User: The target is an EthD domain-containing protein: MVKMTITFKRQEGMSIEAFKAYRRDVHAPLLFAIPEAKLIRRFVVSFPVDAPNWPEPSYDALVEAWFDTAEDMDALFFSENFRTKVDPDHVNFIDLSSVRRMIAEETVVVP

The starting antibody Fv, numbered sequentially along each chain, is: VH: QVQLVQSGAEVKKPGSSVKVSCKASGGTSRFYFIHWVRQAPGQGLEWIGRIMAVFHFINYNQKFKGRATITADKSTSTAYMELSSLRSEDTAVYYCARQDLFSHLSFEYWGQGTLVTVSS VL: QIQLTQSPSSLSASVGDRVTITCSASSSVGFVYWYQQKPGKAPKAWIYYASTLYSGVPSRFSGSGSGTDYTLTISSLQPEDFATYYCQQLSSLPGTFGGGTKVEIK

Reply: All structures and outcomes here are model predictions, untested by experiment.

User: What does heavy-chain Phe31Leu + light-chain Tyr49Thr do to binding?

Reply: It greatly impairs predicted binding. In the parent, Phe31 rests against target Asp25 and Val26, while Tyr49 contacts target Thr84 and hydrogen-bonds to its backbone. The design cannot be placed reliably on the target, and neither replacement can be blamed alone.

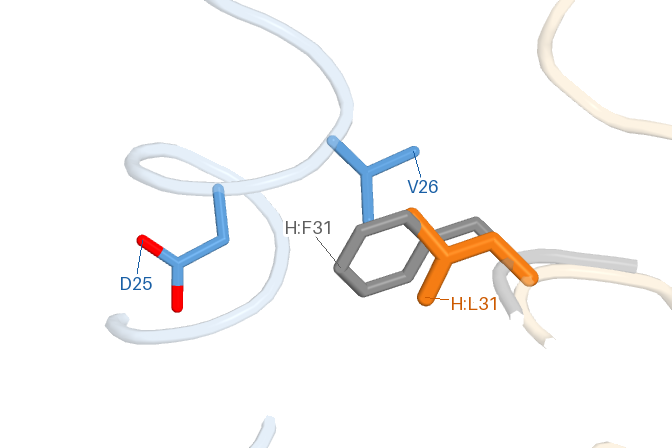
Heavy-chain Phe31Leu, with the old side chain gray, the new one orange, and target Asp25 and Val26 blue. Here and below, any dashes link polar atoms that lie close in one sampled model; the description keeps to bonds found in a majority of the models.

User: How does heavy-chain Phe31Asn compare with the parent in affinity?

Reply: It is predicted to fall far short. With a small polar amide at this CDR-H1 position, no dependable pose emerges, suggesting that the ring's broad contact with target Asp25 and Val26 matters.

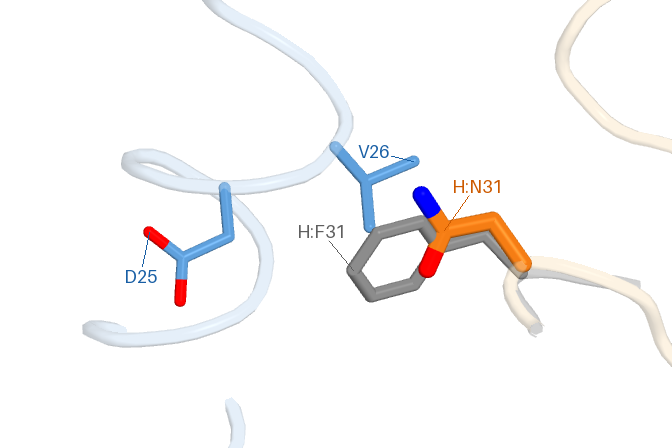
Heavy-chain Phe31Asn beside target Asp25 and Val26.

User: Does heavy-chain Phe102Leu make the association less stable?

Reply: Yes, the modelled association is less stable. This CDR-H3 phenylalanine covers target Val26, Pro29 and Leu30, a hydrophobic helical patch. Leucine may be too small to span it, though its contacts are uncertain.

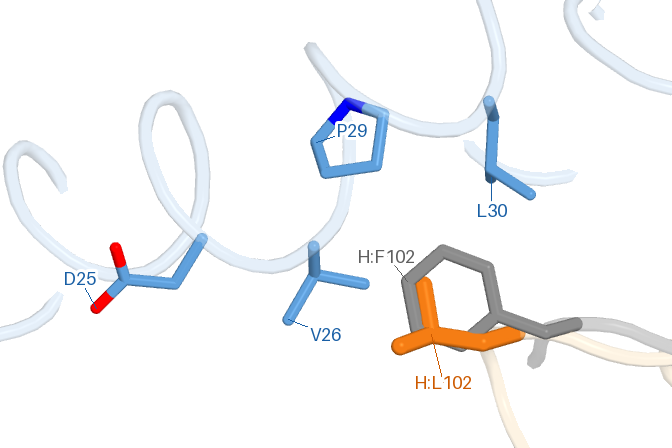
Heavy-chain Phe102Leu near target Val26, Pro29 and Leu30.

User: Would heavy-chain Phe33Met + Phe57Leu leave binding unaffected?

Reply: No, predicted binding rises, and this design becomes the parent. Met33 keeps the contact with target Asn92. In CDR-H2, Phe57 touches target Gln11, Gly13, Met14 and Asn92, whereas Leu57 retains only Met14. These contacts do not explain the gain or show which replacement supplies it.

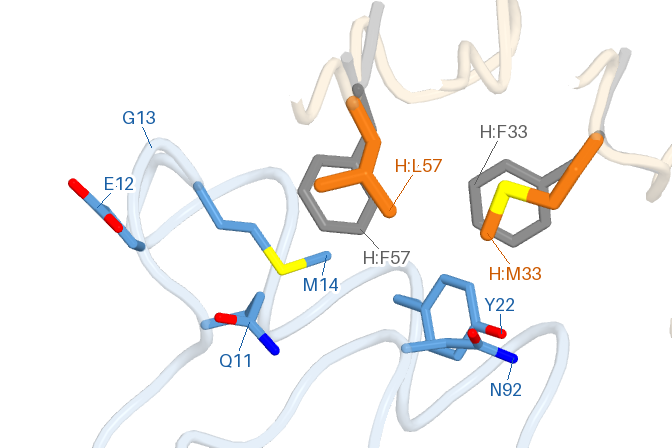
Heavy-chain Phe33Met + Phe57Leu with target Gln11, Gly13, Met14 and Asn92.

User: Does the antibody bind better with heavy-chain Met52Leu?

Reply: Yes, it is predicted to bind better, so Leu52 carries forward. Both side chains lie against target Tyr22, and heavy-chain Asn59 gains a hydrogen bond to target Gln11. The less flexible leucine may seat CDR-H2 more steadily.

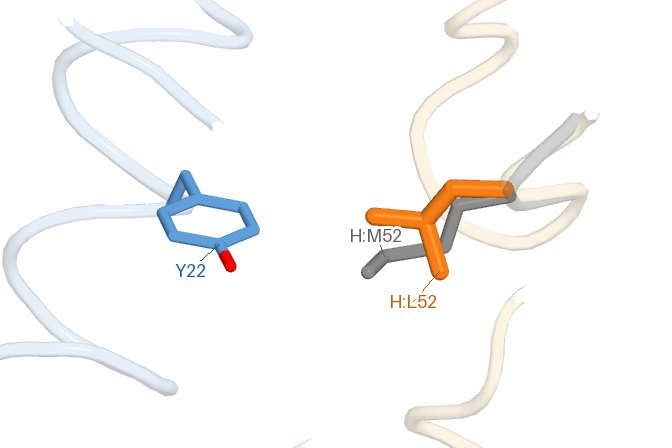
Heavy-chain Met52Leu beside target Tyr22.

User: Does heavy-chain Arg50Ile bind more tightly than the parent?

Reply: No, far less tightly in the prediction. Arg50 in CDR-H2 hydrogen-bonds to target Asn92. Isoleucine's short, nonpolar side chain cannot, which may be why the design has no convincing pose.

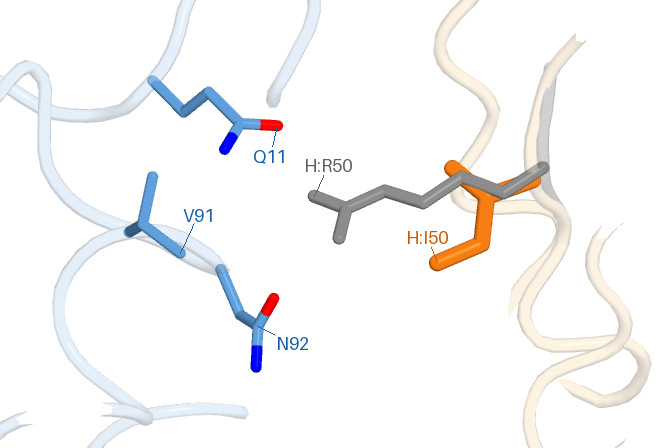
Heavy-chain Arg50Ile laid onto the parent's pose, near target Gln11, Val91 and Asn92.

User: Explain what heavy-chain Asn59Leu does to binding.

Reply: It impairs predicted binding. Asn59 hydrogen-bonds to target Gln11, whereas leucine makes no lasting target contact. Their sizes are similar, so the missing amide is the likely cause.

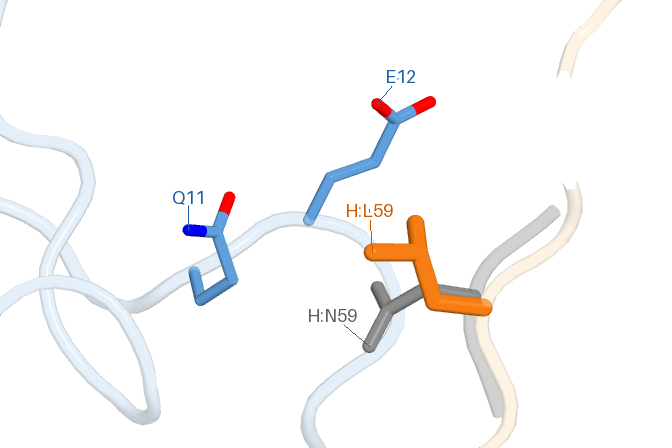
Heavy-chain Asn59Leu near target Gln11 and Glu12.

User: How does the affinity of heavy-chain Phe102Tyr compare with the parent's?

Reply: Its computed affinity is far lower. Tyrosine keeps target Val26 and Leu30 and hydrogen-bonds to the backbone of target Asp25, but loses Pro29. Accommodating the hydroxyl probably costs more in hydrophobic fit than the new bond returns.

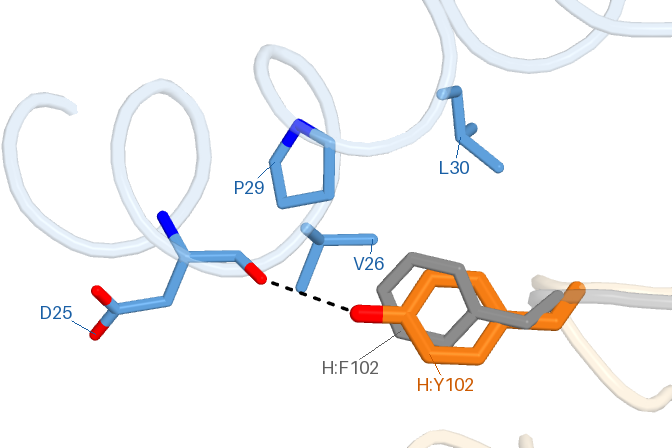
Heavy-chain Phe102Tyr with target Asp25, Val26, Pro29 and Leu30.

User: Does heavy-chain Leu57Gly destabilize the association?

Reply: Yes, the predicted association is much less stable, with no trustworthy pose. Glycine lacks a side chain to take over leucine's contact with target Met14, and it may also loosen CDR-H2.

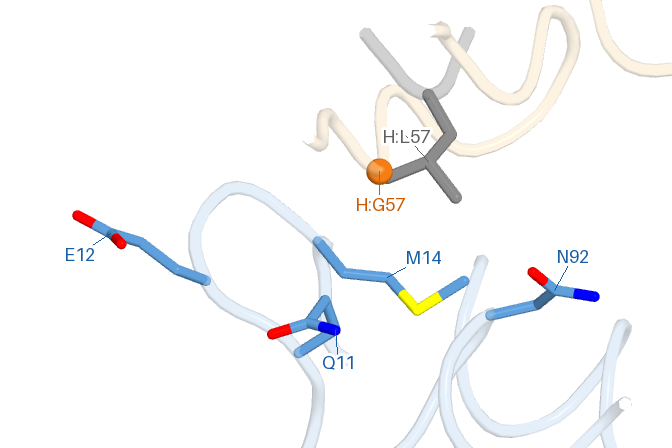
Heavy-chain Leu57Gly near target Gln11, Glu12, Met14 and Asn92.

User: Is it true that heavy-chain Leu101Ile + Phe102Ser leaves binding unaffected?

Reply: No, binding is expected to drop sharply. Ile101 preserves the contacts with target Tyr22 and Val26, but Ser102 only grazes Leu30 of the patch that phenylalanine covers. Heavy-chain Asn59 also loses its bond to target Gln11. The missing ring is a plausible cause, though the replacements are not separated.

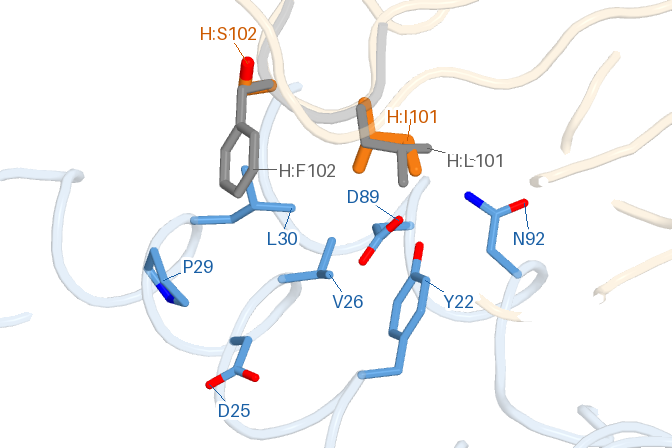
Heavy-chain Leu101Ile + Phe102Ser with target Tyr22, Val26, Pro29 and Leu30.

User: Is binding better with heavy-chain Met33Phe + light-chain Gly95Phe?

Reply: Yes, modelled binding is better, making this the parent. The restored Phe33 meets target Asn92, as methionine does. In CDR-L3, Phe95 reaches target Val91, where glycine has no stable contact. Hydrogen bonds from heavy-chain Asn59 to target Gln11 and from the light-chain Gly30 backbone to target Arg83 disappear. Added hydrophobic contact may outweigh them, but the credit belongs to the pair.

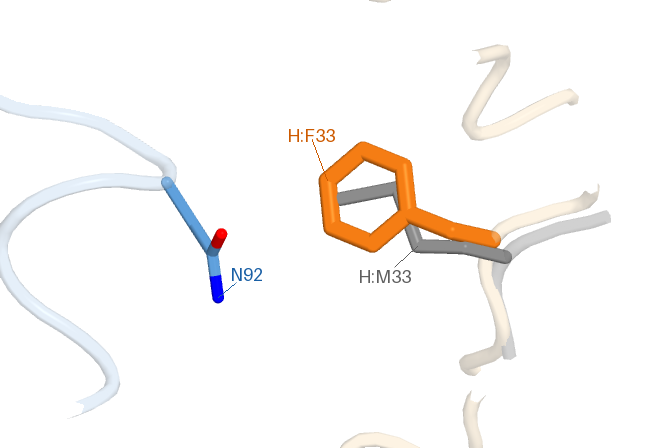
Heavy-chain Met33Phe beside target Asn92.

User: Does heavy-chain Phe33Asn hold the target more tightly than the parent does?

Reply: No, it is predicted to hold far less tightly. Phenylalanine presses against target Asn92, while asparagine hardly reaches it. Although that partner is polar, this position seems to need bulk more than a matching amide.

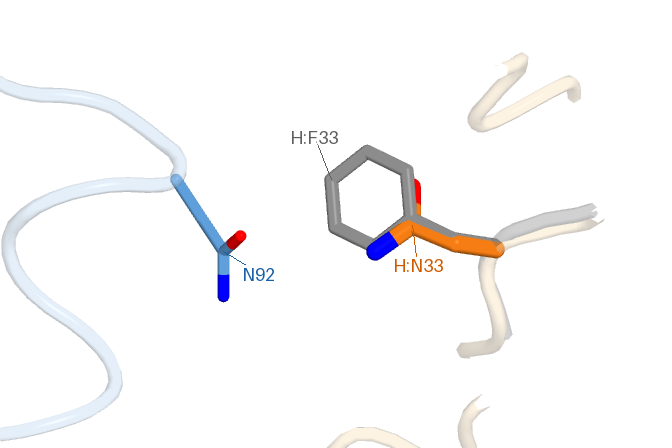
Heavy-chain Phe33Asn beside target Asn92.

User: What does heavy-chain Leu57Ala do to binding?

Reply: It enhances predicted binding and is carried forward. Alanine still touches target Met14, and heavy-chain Ile58 gains a backbone-to-backbone hydrogen bond with target Gly13, although heavy-chain Phe55 loses contact with target Val26. A methyl group may let the backbones approach while keeping the contact and restraint that glycine lacks.

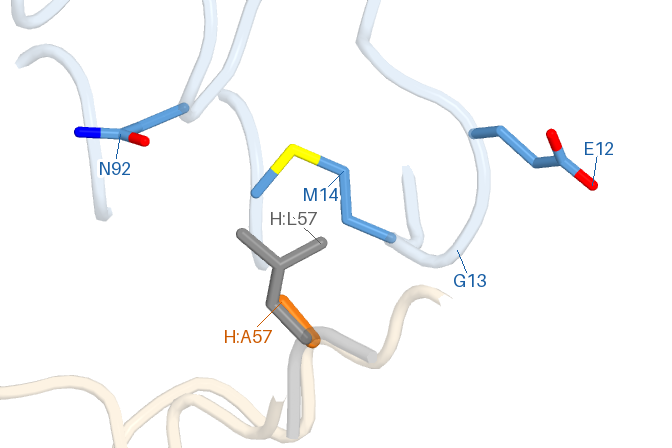
Heavy-chain Leu57Ala with target Glu12, Gly13, Met14 and Asn92.

User: How does heavy-chain Ala57Phe + Leu105Arg compare in affinity?

Reply: It falls short of the parent in the prediction. Phe57 adds contacts with target Gln11 and Gly13, but the backbone bond between heavy-chain Ile58 and target Gly13 is lost. In CDR-H3, Arg105 trades leucine's contact with target Pro88 for a salt bridge to target Asp89. The gains apparently fail to cover the losses, and either replacement could be responsible.

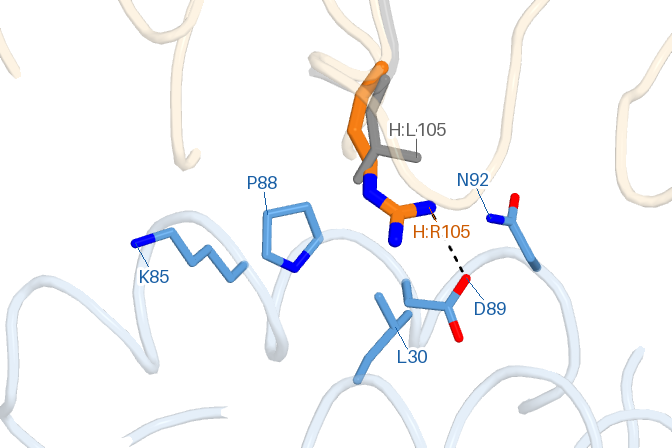
Heavy-chain Leu105Arg near target Pro88 and Asp89.

User: Does light-chain Ser91Tyr make the association less stable?

Reply: No, computed stability is about the same, and the parent stays. Both residues merely brush target Val91 and Leu96. The light-chain Gly30 backbone bonds to target Arg83 and light-chain Phe31 meets target Pro88, without evident benefit.

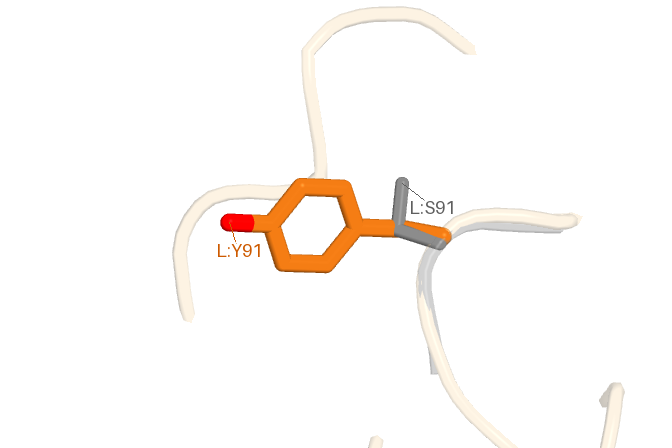
Light-chain Ser91Tyr, with no target residue close enough to draw.

User: Would binding be unaffected by heavy-chain Phe55Trp + light-chain Phe95His?

Reply: No, predicted binding falls steeply. In the parent, Phe55 fits against target Ala18, Ala21 and Tyr22, and Phe95 against target Val91. The design's placement is unresolved. Tryptophan may crowd the helix, the more polar histidine may suit valine poorly, or both.

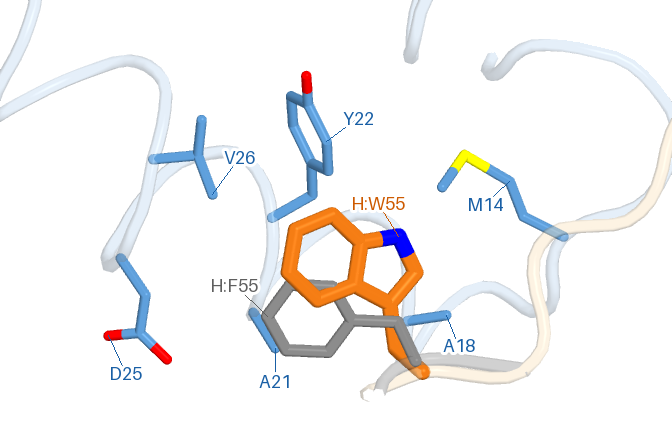
Heavy-chain Phe55Trp laid onto the parent's pose, near target Ala18, Ala21 and Tyr22.

User: Which design ranks highest overall?

Reply: The one carrying heavy-chain Met52Leu + Phe57Ala and light-chain Gly95Phe. It is predicted to bind far better than the start, with a confidently modelled interface.

Its sequence is: VH: QVQLVQSGAEVKKPGSSVKVSCKASGGTSRFYFIHWVRQAPGQGLEWIGRILAVFHAINYNQKFKGRATITADKSTSTAYMELSSLRSEDTAVYYCARQDLFSHLSFEYWGQGTLVTVSS VL: QIQLTQSPSSLSASVGDRVTITCSASSSVGFVYWYQQKPGKAPKAWIYYASTLYSGVPSRFSGSGSGTDYTLTISSLQPEDFATYYCQQLSSLPFTFGGGTKVEIK

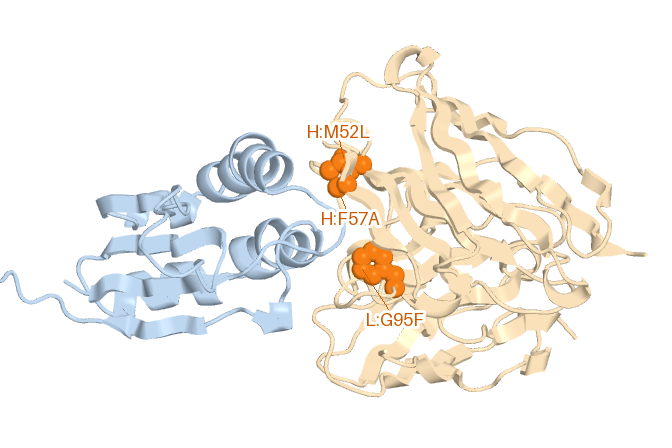
The final complex, with the target pale blue, the antibody pale orange, and side chains that differ from the start as orange spheres.

User: What does this target want from a binder?

Reply: The predictions favor closely fitted hydrophobic side chains on its helices. The clearest cases are heavy-chain Phe31 on target Asp25 and Val26, heavy-chain Phe102 on target Val26, Pro29 and Leu30, and heavy-chain Leu52 on target Tyr22. Target Asn92 prefers both a hydrogen bond from heavy-chain Arg50 and a bulky nonpolar neighbor at heavy-chain position 33. Heavy-chain Phe55, Leu101 and Leu105 and light-chain Tyr49 and Phe95 also line the interface, though their support comes only from paired replacements.

Along the target loop from Gln11 to Met14, the predictions favor alanine at heavy-chain position 57 and a polar partner at 59, whose asparagine bonds to the backbone of target Glu12 in the final design.

They disfavor heavy-chain glycine at 57, asparagine at 31 or 33, aliphatic residues at 50 or 59, and either a smaller side chain or an added hydroxyl at 102. A new hydrogen bond or salt bridge is no assurance of better predicted binding when existing contacts are lost.